# Minibinder variants against a KaiC-like domain-containing protein

The target is a KaiC-like domain-containing protein from Euryarchaeota.

Target sequence: MVESLADLEEEKKKNILSSGNGEIDKRLGGGIPLGSLTLIEGENDTGKSVLCQQFVYGGLMSGHNIAYYTTENTIKSFLRQMESLSLDVSDFYAWGYLRVFPVHLEGIDWSTEQMRSILNLVANHIKTIRENIAIIDSLTMFTTYSTEDDVLEFLTRLKNLCDNGKTILITLHQHAFKEDTLVRIRSACDCHLFLRKEQVGDRYVSVLEVSKIRGARKTTGNIVSFEVHPGFGLKIIPVSEARA

Starting binder sequence: MRKVALEFLDKYADQPFDILEKPYRGNKVEAMRLSDEDFVVLVFEPDGNIWLYLLRKGESDDN

Backbone model:
Amino acid sequence: MVESLADLEEEKKKNILSSGNGEIDKRLGGGIPLGSLTLIEGENDTGKSVLCQQFVYGGLMSGHNIAYYTTENTIKSFLRQMESLSLDVSDFYAWGYLRVFPVHLEGIDWSTEQMRSILNLVANHIKTIRENIAIIDSLTMFTTYSTEDDVLEFLTRLKNLCDNGKTILITLHQHAFKEDTLVRIRSACDCHLFLRKEQVGDRYVSVLEVSKIRGARKTTGNIVSFEVHPGFGLKIIPVSEARA
Amino acid sequence: MRKVALEFLDKYADQPFDILEKPYRGNKVEAMRLSDEDFVVLVFEPDGNIWLYLLRKGESDDN
Repeated sequence: MVESLADLEEEKKKNILSSGNGEIDKRLGGGIPLGSLTLIEGENDTGKSVLCQQFVYGGLMSGHNIAYYTTENTIKSFLRQMESLSLDVSDFYAWGYLRVFPVHLEGIDWSTEQMRSILNLVANHIKTIRENIAIIDSLTMFTTYSTEDDVLEFLTRLKNLCDNGKTILITLHQHAFKEDTLVRIRSACDCHLFLRKEQVGDRYVSVLEVSKIRGARKTTGNIVSFEVHPGFGLKIIPVSEARA
Repeated sequence: MRKVALEFLDKYADQPFDILEKPYRGNKVEAMRLSDEDFVVLVFEPDGNIWLYLLRKGESDDN
């Protein structure tokens, strides 16, 4: 075993969060910069959680500790979903390198003041935990009760955490706010990835648009198309978007 | 975990606090006072589940 080759590869990846998928990483200019705040935006069923889980896999394989906050899954359903994508993280979960935090928002009619307090507690939780990578999937539930200013303040707080060593990814439904608010949210983030569905031939594929990667060291691709195949995972589709 | 949150409030809501965090029934519970009677209560289970409740002091669990 040549440990020096593994050391060189690890050293090159110290400032980049790899997805573990070479085609995705290539289009991102290598991956997502560590220490960045990333927004993953799109409609339901466009692959936001799948993309997050791909980065969970890549980050764990690169030796990072990851905290995954989910409003979408139980712990059991999250782990099964990753298994169905051939993203085996069971050992990492068992050893505590991956922690999954299902967040259960109970009740209705939350006031904006109450929700602001909850957002502050979430930011503080991320600040105090040992994991250097945190994923919030999804911020959408909290925005139902939030003002624009409170969400932007939350993002500012998360960005401060990123400046102090956290790497944070957030998913958001593209209709969570009006477009002018979403523009401001995107501007608060270092990286912006947009997911949509598109028909290619007689199939629908997920299309990842790389809108912004702040500080990218390599030429970024604008578009990555993929399908999610149960039992197989992400399949990159080499279609006309790769030639555009 | 609603029962745990309600029991926590029954025990501690009359104490003067803005935010109170204590272990309770094998969980970490954090209560934030909004008024004399209204609270946001977070219950952190050891396995990672986080429950967020909007509760009133004396509220029934079987509502």

All structures and outcomes here are computed predictions, with no laboratory measurement behind them.

## Candidate 1: E30->L/N49->V

Mutating the binder with E30->L in strand 2 and N49->V in strand 4 gives a large predicted loss. Binder E30 only grazes target L121, whereas N49 rests against target P102 and H104 and hydrogen-bonds to the latter. The candidate has no reliable bound structure. Valine cannot form a side-chain hydrogen bond, which may matter, but either mutation could be responsible. The starting binder remains the parent sequence.

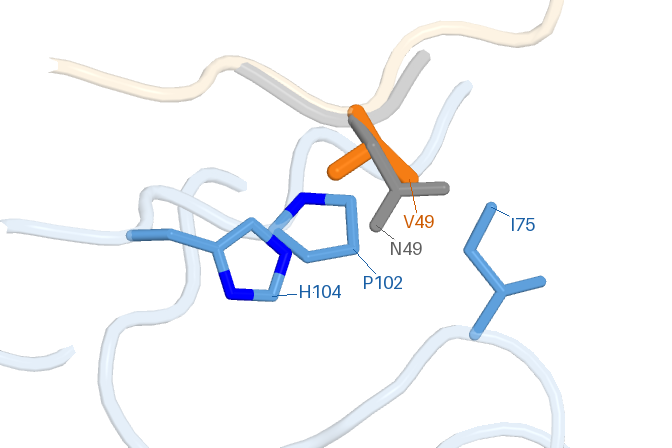
N49->V overlaid on the parent's pose near target I75, P102 and H104, with the old side chain gray, the new one orange and target residues blue. Throughout, dashed lines are the polar contacts of just the one model drawn; the description keeps to bonds found in a majority of the models.

## Candidate 2: D47->H

With D47->H, the design is predicted to bind worse. The loop aspartate lies against target I75, and histidine replaces its small, negatively charged side chain with a larger ring. The resulting pose is too uncertain to show whether size or charge matters.

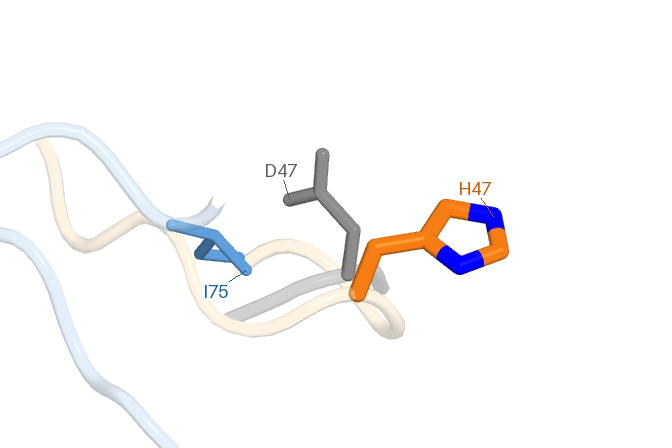
D47->H beside target I75.

## Candidate 3: I50->H/W51->H

The strand 4 pair I50->H/W51->H is predicted to be strongly deleterious. Binder I50 pairs with a target strand through backbone hydrogen bonds to P102 and H104, while its side chain meets F101 and V103. Its neighbor W51 covers target H104 and E106. Histidines probably suit this packing poorly, being more polar than either original residue, but the candidate cannot be placed reliably and the two effects cannot be separated.

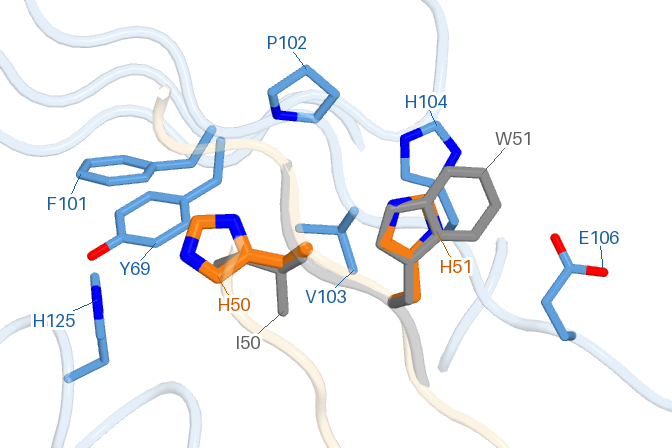
I50->H/W51->H overlaid on the parent's pose, with target F101, P102, V103, H104 and E106.

## Candidate 4: V40->I

V40->I, in strand 3, is expected to enhance affinity. Valine and isoleucine both contact target W110, Q114 and I118. Isoleucine keeps the beta-branching that favors a strand and adds one carbon, so it plausibly fills this largely hydrophobic patch more fully. Although binder I50 loses its contact with target V103, this candidate becomes the parent sequence.

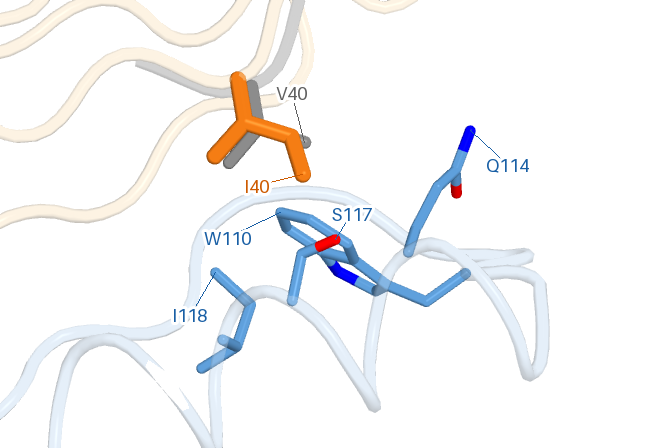
V40->I among target W110, Q114, S117 and I118.

## Candidate 5: L54->P

L54->P is predicted to be neutral. The leucine, in strand 4, touches target W110 and Q114; proline keeps W110 and trades Q114 for the loop residue G107. Proline often disrupts strands because it lacks a backbone NH. It may be tolerated here because it lies beyond the residues that pair with the target's backbone. The parent sequence keeps leucine.

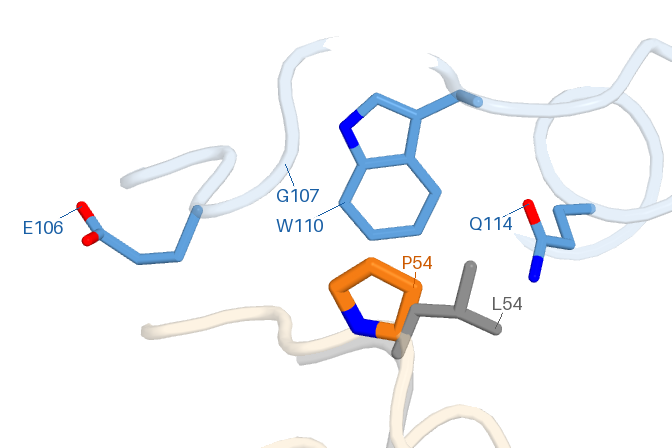
L54->P near target E106, G107, W110 and Q114.

## Candidate 6: D47->W/L54->Q

The modelled interface deteriorates with D47->W/L54->Q. In the current parent sequence, D47 only brushes target I75, Y93 and V100, and tryptophan engages them no further. Binder Q54 retains the contacts with target W110 and Q114 and adds a hydrogen bond to Q114, while binder I50 regains target V103. These contacts do not explain the loss, and they show that an extra hydrogen bond guarantees no predicted gain.

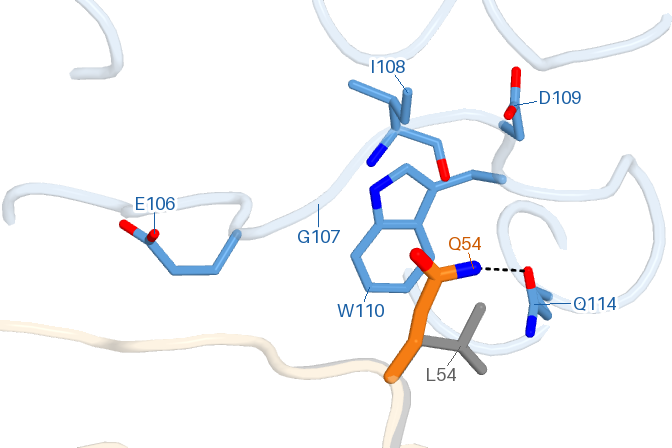
L54->Q beside the target stretch from E106 to W110, and Q114.

## Candidate 7: D47->R

D47->R is expected to reduce affinity. Like aspartate, arginine stays at the fringe of target I75, Y93 and V100. Binder I50 picks up target Y69 and V103, so no lost contact accounts for the result. Since histidine and arginine each fare worse alone, aspartate's charge or its influence on loop shape may be useful.

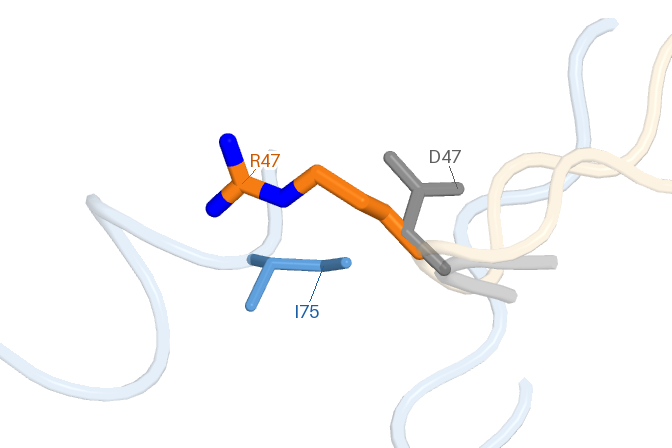
D47->R next to target I75.

## Candidate 8: G48->M

A large predicted loss follows from G48->M. This glycine in strand 4 makes only slight contact with target V100, F101 and P102, and the methionine candidate has no dependable pose. Glycine needs little room and adopts backbone angles that other residues resist, so a side chain here may crowd the target or distort the entry into the strand.

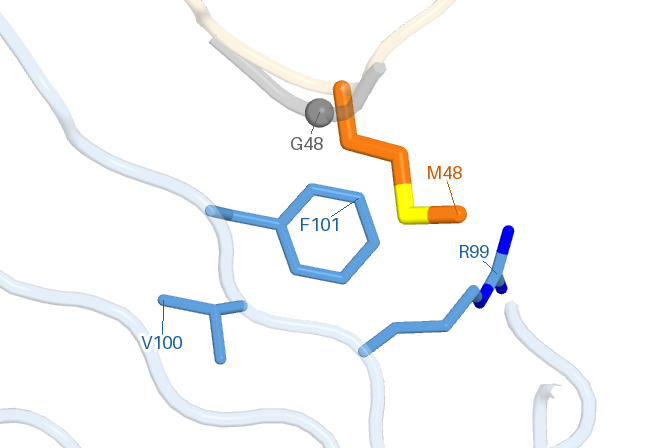
G48->M facing target R99, V100 and F101.

## Candidate 9: I40->E

I40->E is predicted to be deleterious. Glutamate hydrogen-bonds to target S117 but gives up isoleucine's packing against W110, Q114 and I118. Binder M32 also loses target L121. One polar bond probably cannot repay both the lost packing and the cost of placing a charge beside hydrophobic residues, and I40 stays.

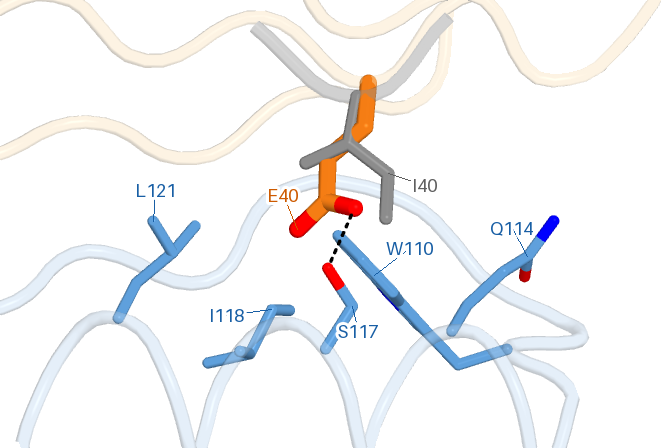
I40->E among target W110, Q114, S117, I118 and L121.

## Candidate 10: W51->Y

The W51->Y candidate is predicted to bind far worse. Tryptophan lies across target H104 and E106, and with tyrosine no trustworthy complex emerges. Because this mutation comes alone, it suggests that an aromatic ring is not sufficient at this position: the broader surface or particular shape of the indole seems to matter.

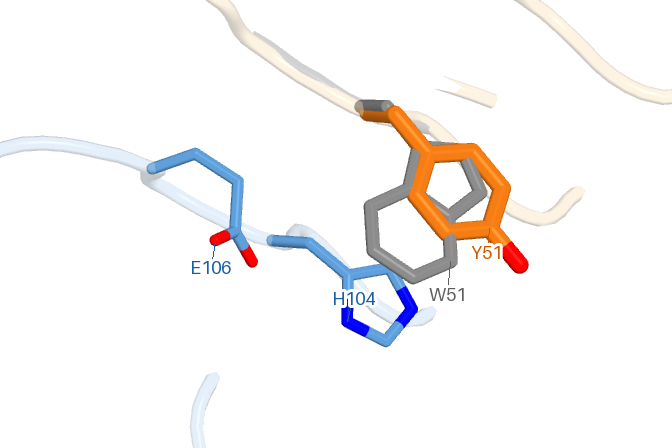
W51->Y overlaid on the parent's pose beside target H104 and E106.

## Candidate 11: L42->W/G48->Y

With L42->W/G48->Y, the modelled interface deteriorates sharply. Binder L42, in strand 3, meets L121 on a target helix, while binder G48 skims target V100, F101 and P102. Both mutations add considerable bulk, so crowding is a reasonable guess, though the binder's placement is uncertain and neither mutation is isolated.

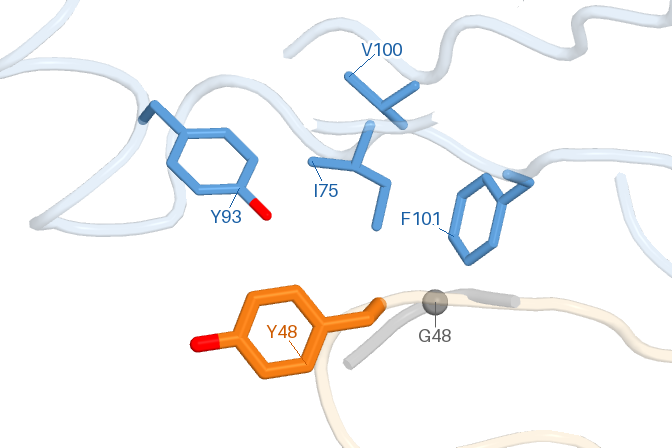
G48->Y near target I75, Y93, V100 and F101.

## Candidate 12: M32->Y/Y53->T

M32->Y/Y53->T is expected to reduce affinity greatly. From strand 2, M32 reaches target S117 and L121; from strand 4, Y53 leans on target E106. One mutation replaces a flexible chain with a rigid ring, and the other removes a broad aromatic surface. Either could spoil the fit, and there is no credible pose to distinguish them.

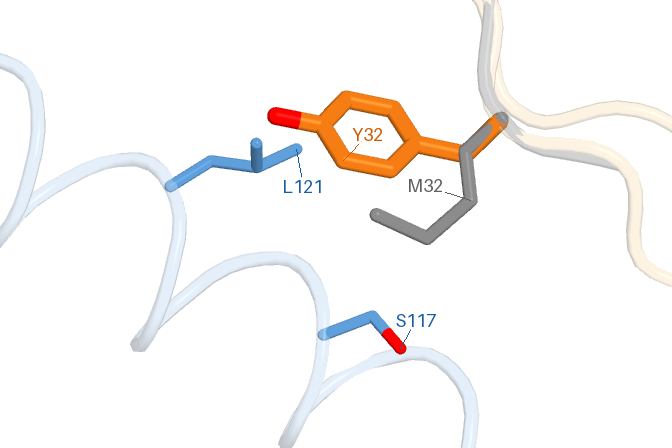
M32->Y overlaid on the parent's pose beside target S117 and L121.

## Candidate 13: L52->I

L52->I gives a large predicted gain. In strand 4, both residues form backbone hydrogen bonds with target H104 and E106 and nestle against L105 and I118. Isoleucine also reaches target W110, and binder I50 recovers target V103. The two side chains are isomers, so the benefit presumably comes from shape: beta-branching may steady the paired strand and fit the hydrophobic surface better. The parent sequence now carries I40 and I52.

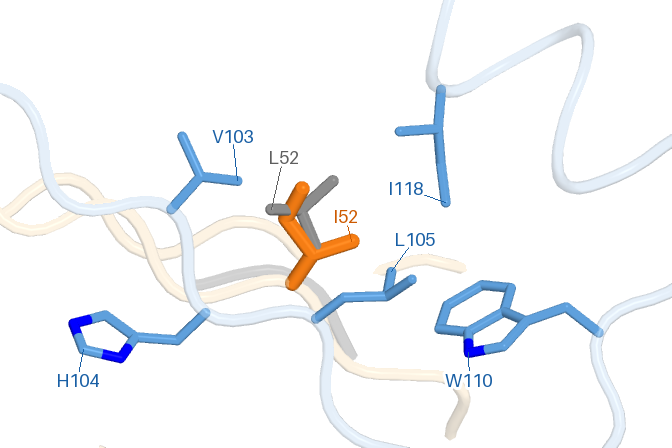
L52->I among target V103, H104, L105, W110 and I118.

## Candidate 14: I50->V

With I50->V, the design is predicted to bind worse. Valine preserves the backbone bonds to target P102 and H104 and the contact with F101, but falls short of V103. Binder I52 takes up that contact, while binder L34 loses target Q114. As strand pairing and beta-branching both survive, isoleucine's extra reach is the likely difference, and I50 is retained.

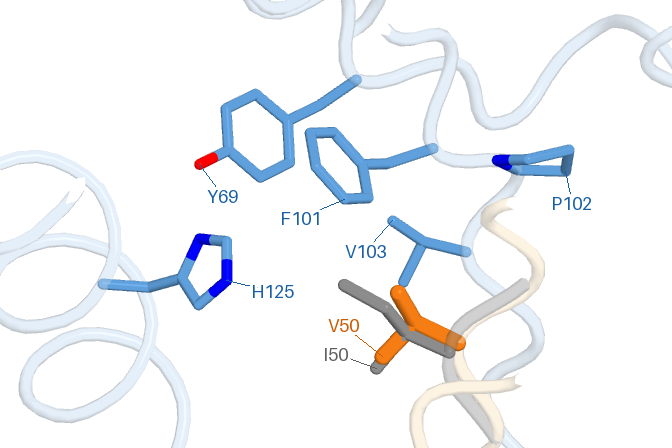
I50->V with target Y69, F101, P102, V103 and H125.

## Candidate 15: I40->L/N49->V

I40->L/N49->V is predicted to be highly deleterious. In this parent sequence, I40 sits against target W110 and Q114, and N49 contacts target P102 and hydrogen-bonds to H104. The candidate's bound position is unresolved. Both candidates containing N49->V suffer large predicted losses, which casts suspicion on that mutation, but removing the beta-branch at position 40 could also contribute.

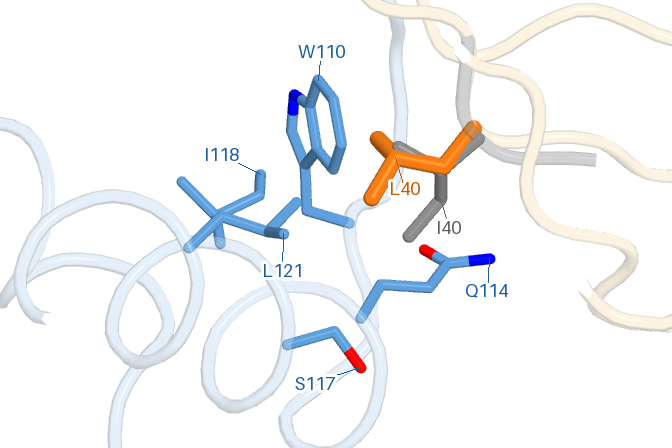
I40->L near target W110, Q114, S117, I118 and L121.

## Candidate 16: L42->A/L54->P

The modelled interface improves with L42->A/L54->P. Alanine largely withdraws from target L121, which binder F44 now contacts, and proline again exchanges target Q114 for G107 while keeping W110. Binder L34 gains target E113, and binder D47 loses target I75. The smaller residue at 42 may let the sheet settle differently against the target helix. L54->P alone is predicted to be neutral, but in a different parent sequence, so the credit stays with the pair. Both mutations are carried forward.

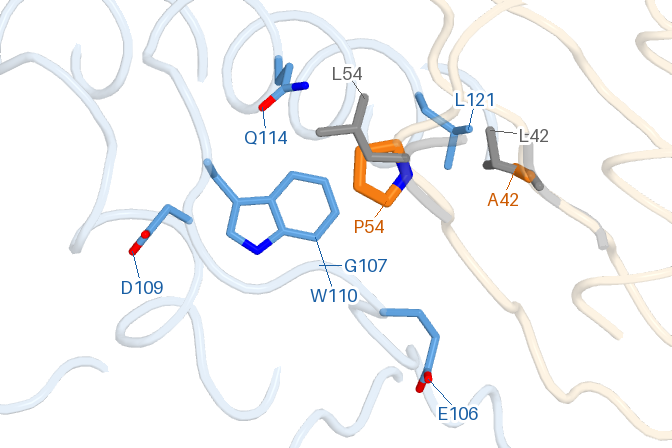
L42->A/L54->P with target G107, W110, Q114 and L121.

## Candidate 17: M32->D

M32->D brings a large predicted loss. Methionine lies along S117 and L121 of the target helix, while the aspartate candidate cannot be positioned with confidence. A short, charged side chain is probably a poor substitute for a long, nonpolar one beside a leucine. The parent sequence keeps M32.

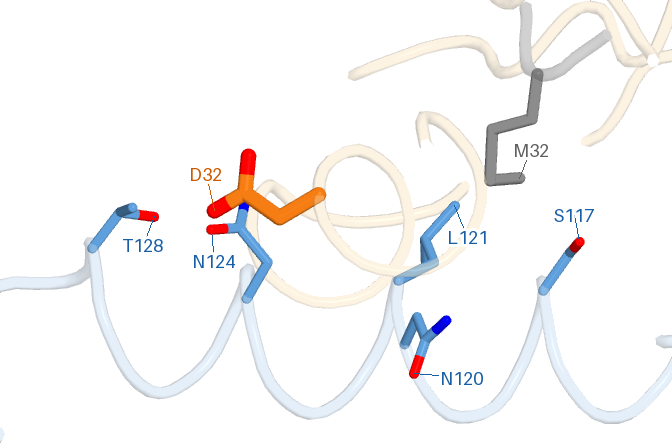
M32->D overlaid on the parent's pose near target S117, N120, L121, N124 and T128.

## The final design: V40->I/L42->A/L52->I/L54->P

Candidate 16 is the best of the series. Its interface is modelled with confidence, and it is predicted to bind far better than the starting binder.

Final binder sequence: MRKVALEFLDKYADQPFDILEKPYRGNKVEAMRLSDEDFIVAVFEPDGNIWIYPLRKGESDDN

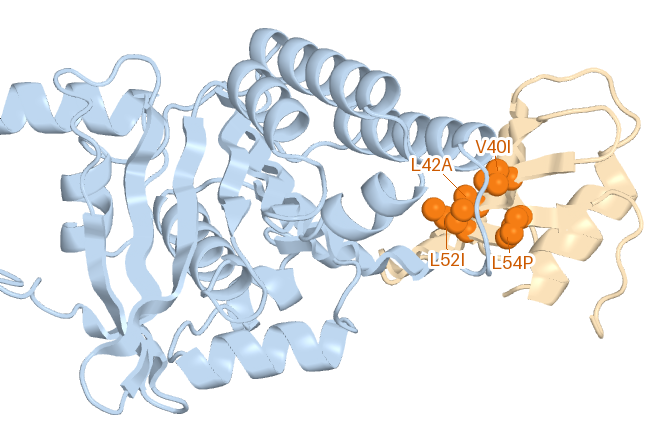
The whole final complex, with the target pale blue, the binder pale orange and the side chains that differ from the start as orange spheres.

## What this target wants from a binder

The predictions favor a binder strand that pairs with the target's backbone, with binder positions 50 and 52 hydrogen-bonding to target P102, H104 and E106. Isoleucine is preferred at both: over valine at 50, facing target F101 and V103, and over leucine at 52, facing target L105 and I118. Around them, the binder does best with glycine at 48 and tryptophan at 51. Binder N49 and Y53 also appear worth keeping, although that evidence comes only from double mutations.

Against the target helix and neighboring W110, the predictions favor nonpolar side chains, notably isoleucine at binder position 40 and methionine at 32. Binder L34 and F44 add packing there but are never varied. Alanine at 42 and proline at 54 are favored together, and aspartate is preferred at 47 despite its marginal contact.

The changes to avoid, by these predictions, are negative charge at binder positions 32 and 40, bulky residues at 47 and 48, and smaller side chains at 50 and 51. Even conservative mutations deserve individual attention, since moving one methyl group or exchanging one aromatic ring for another can greatly change the predicted binding.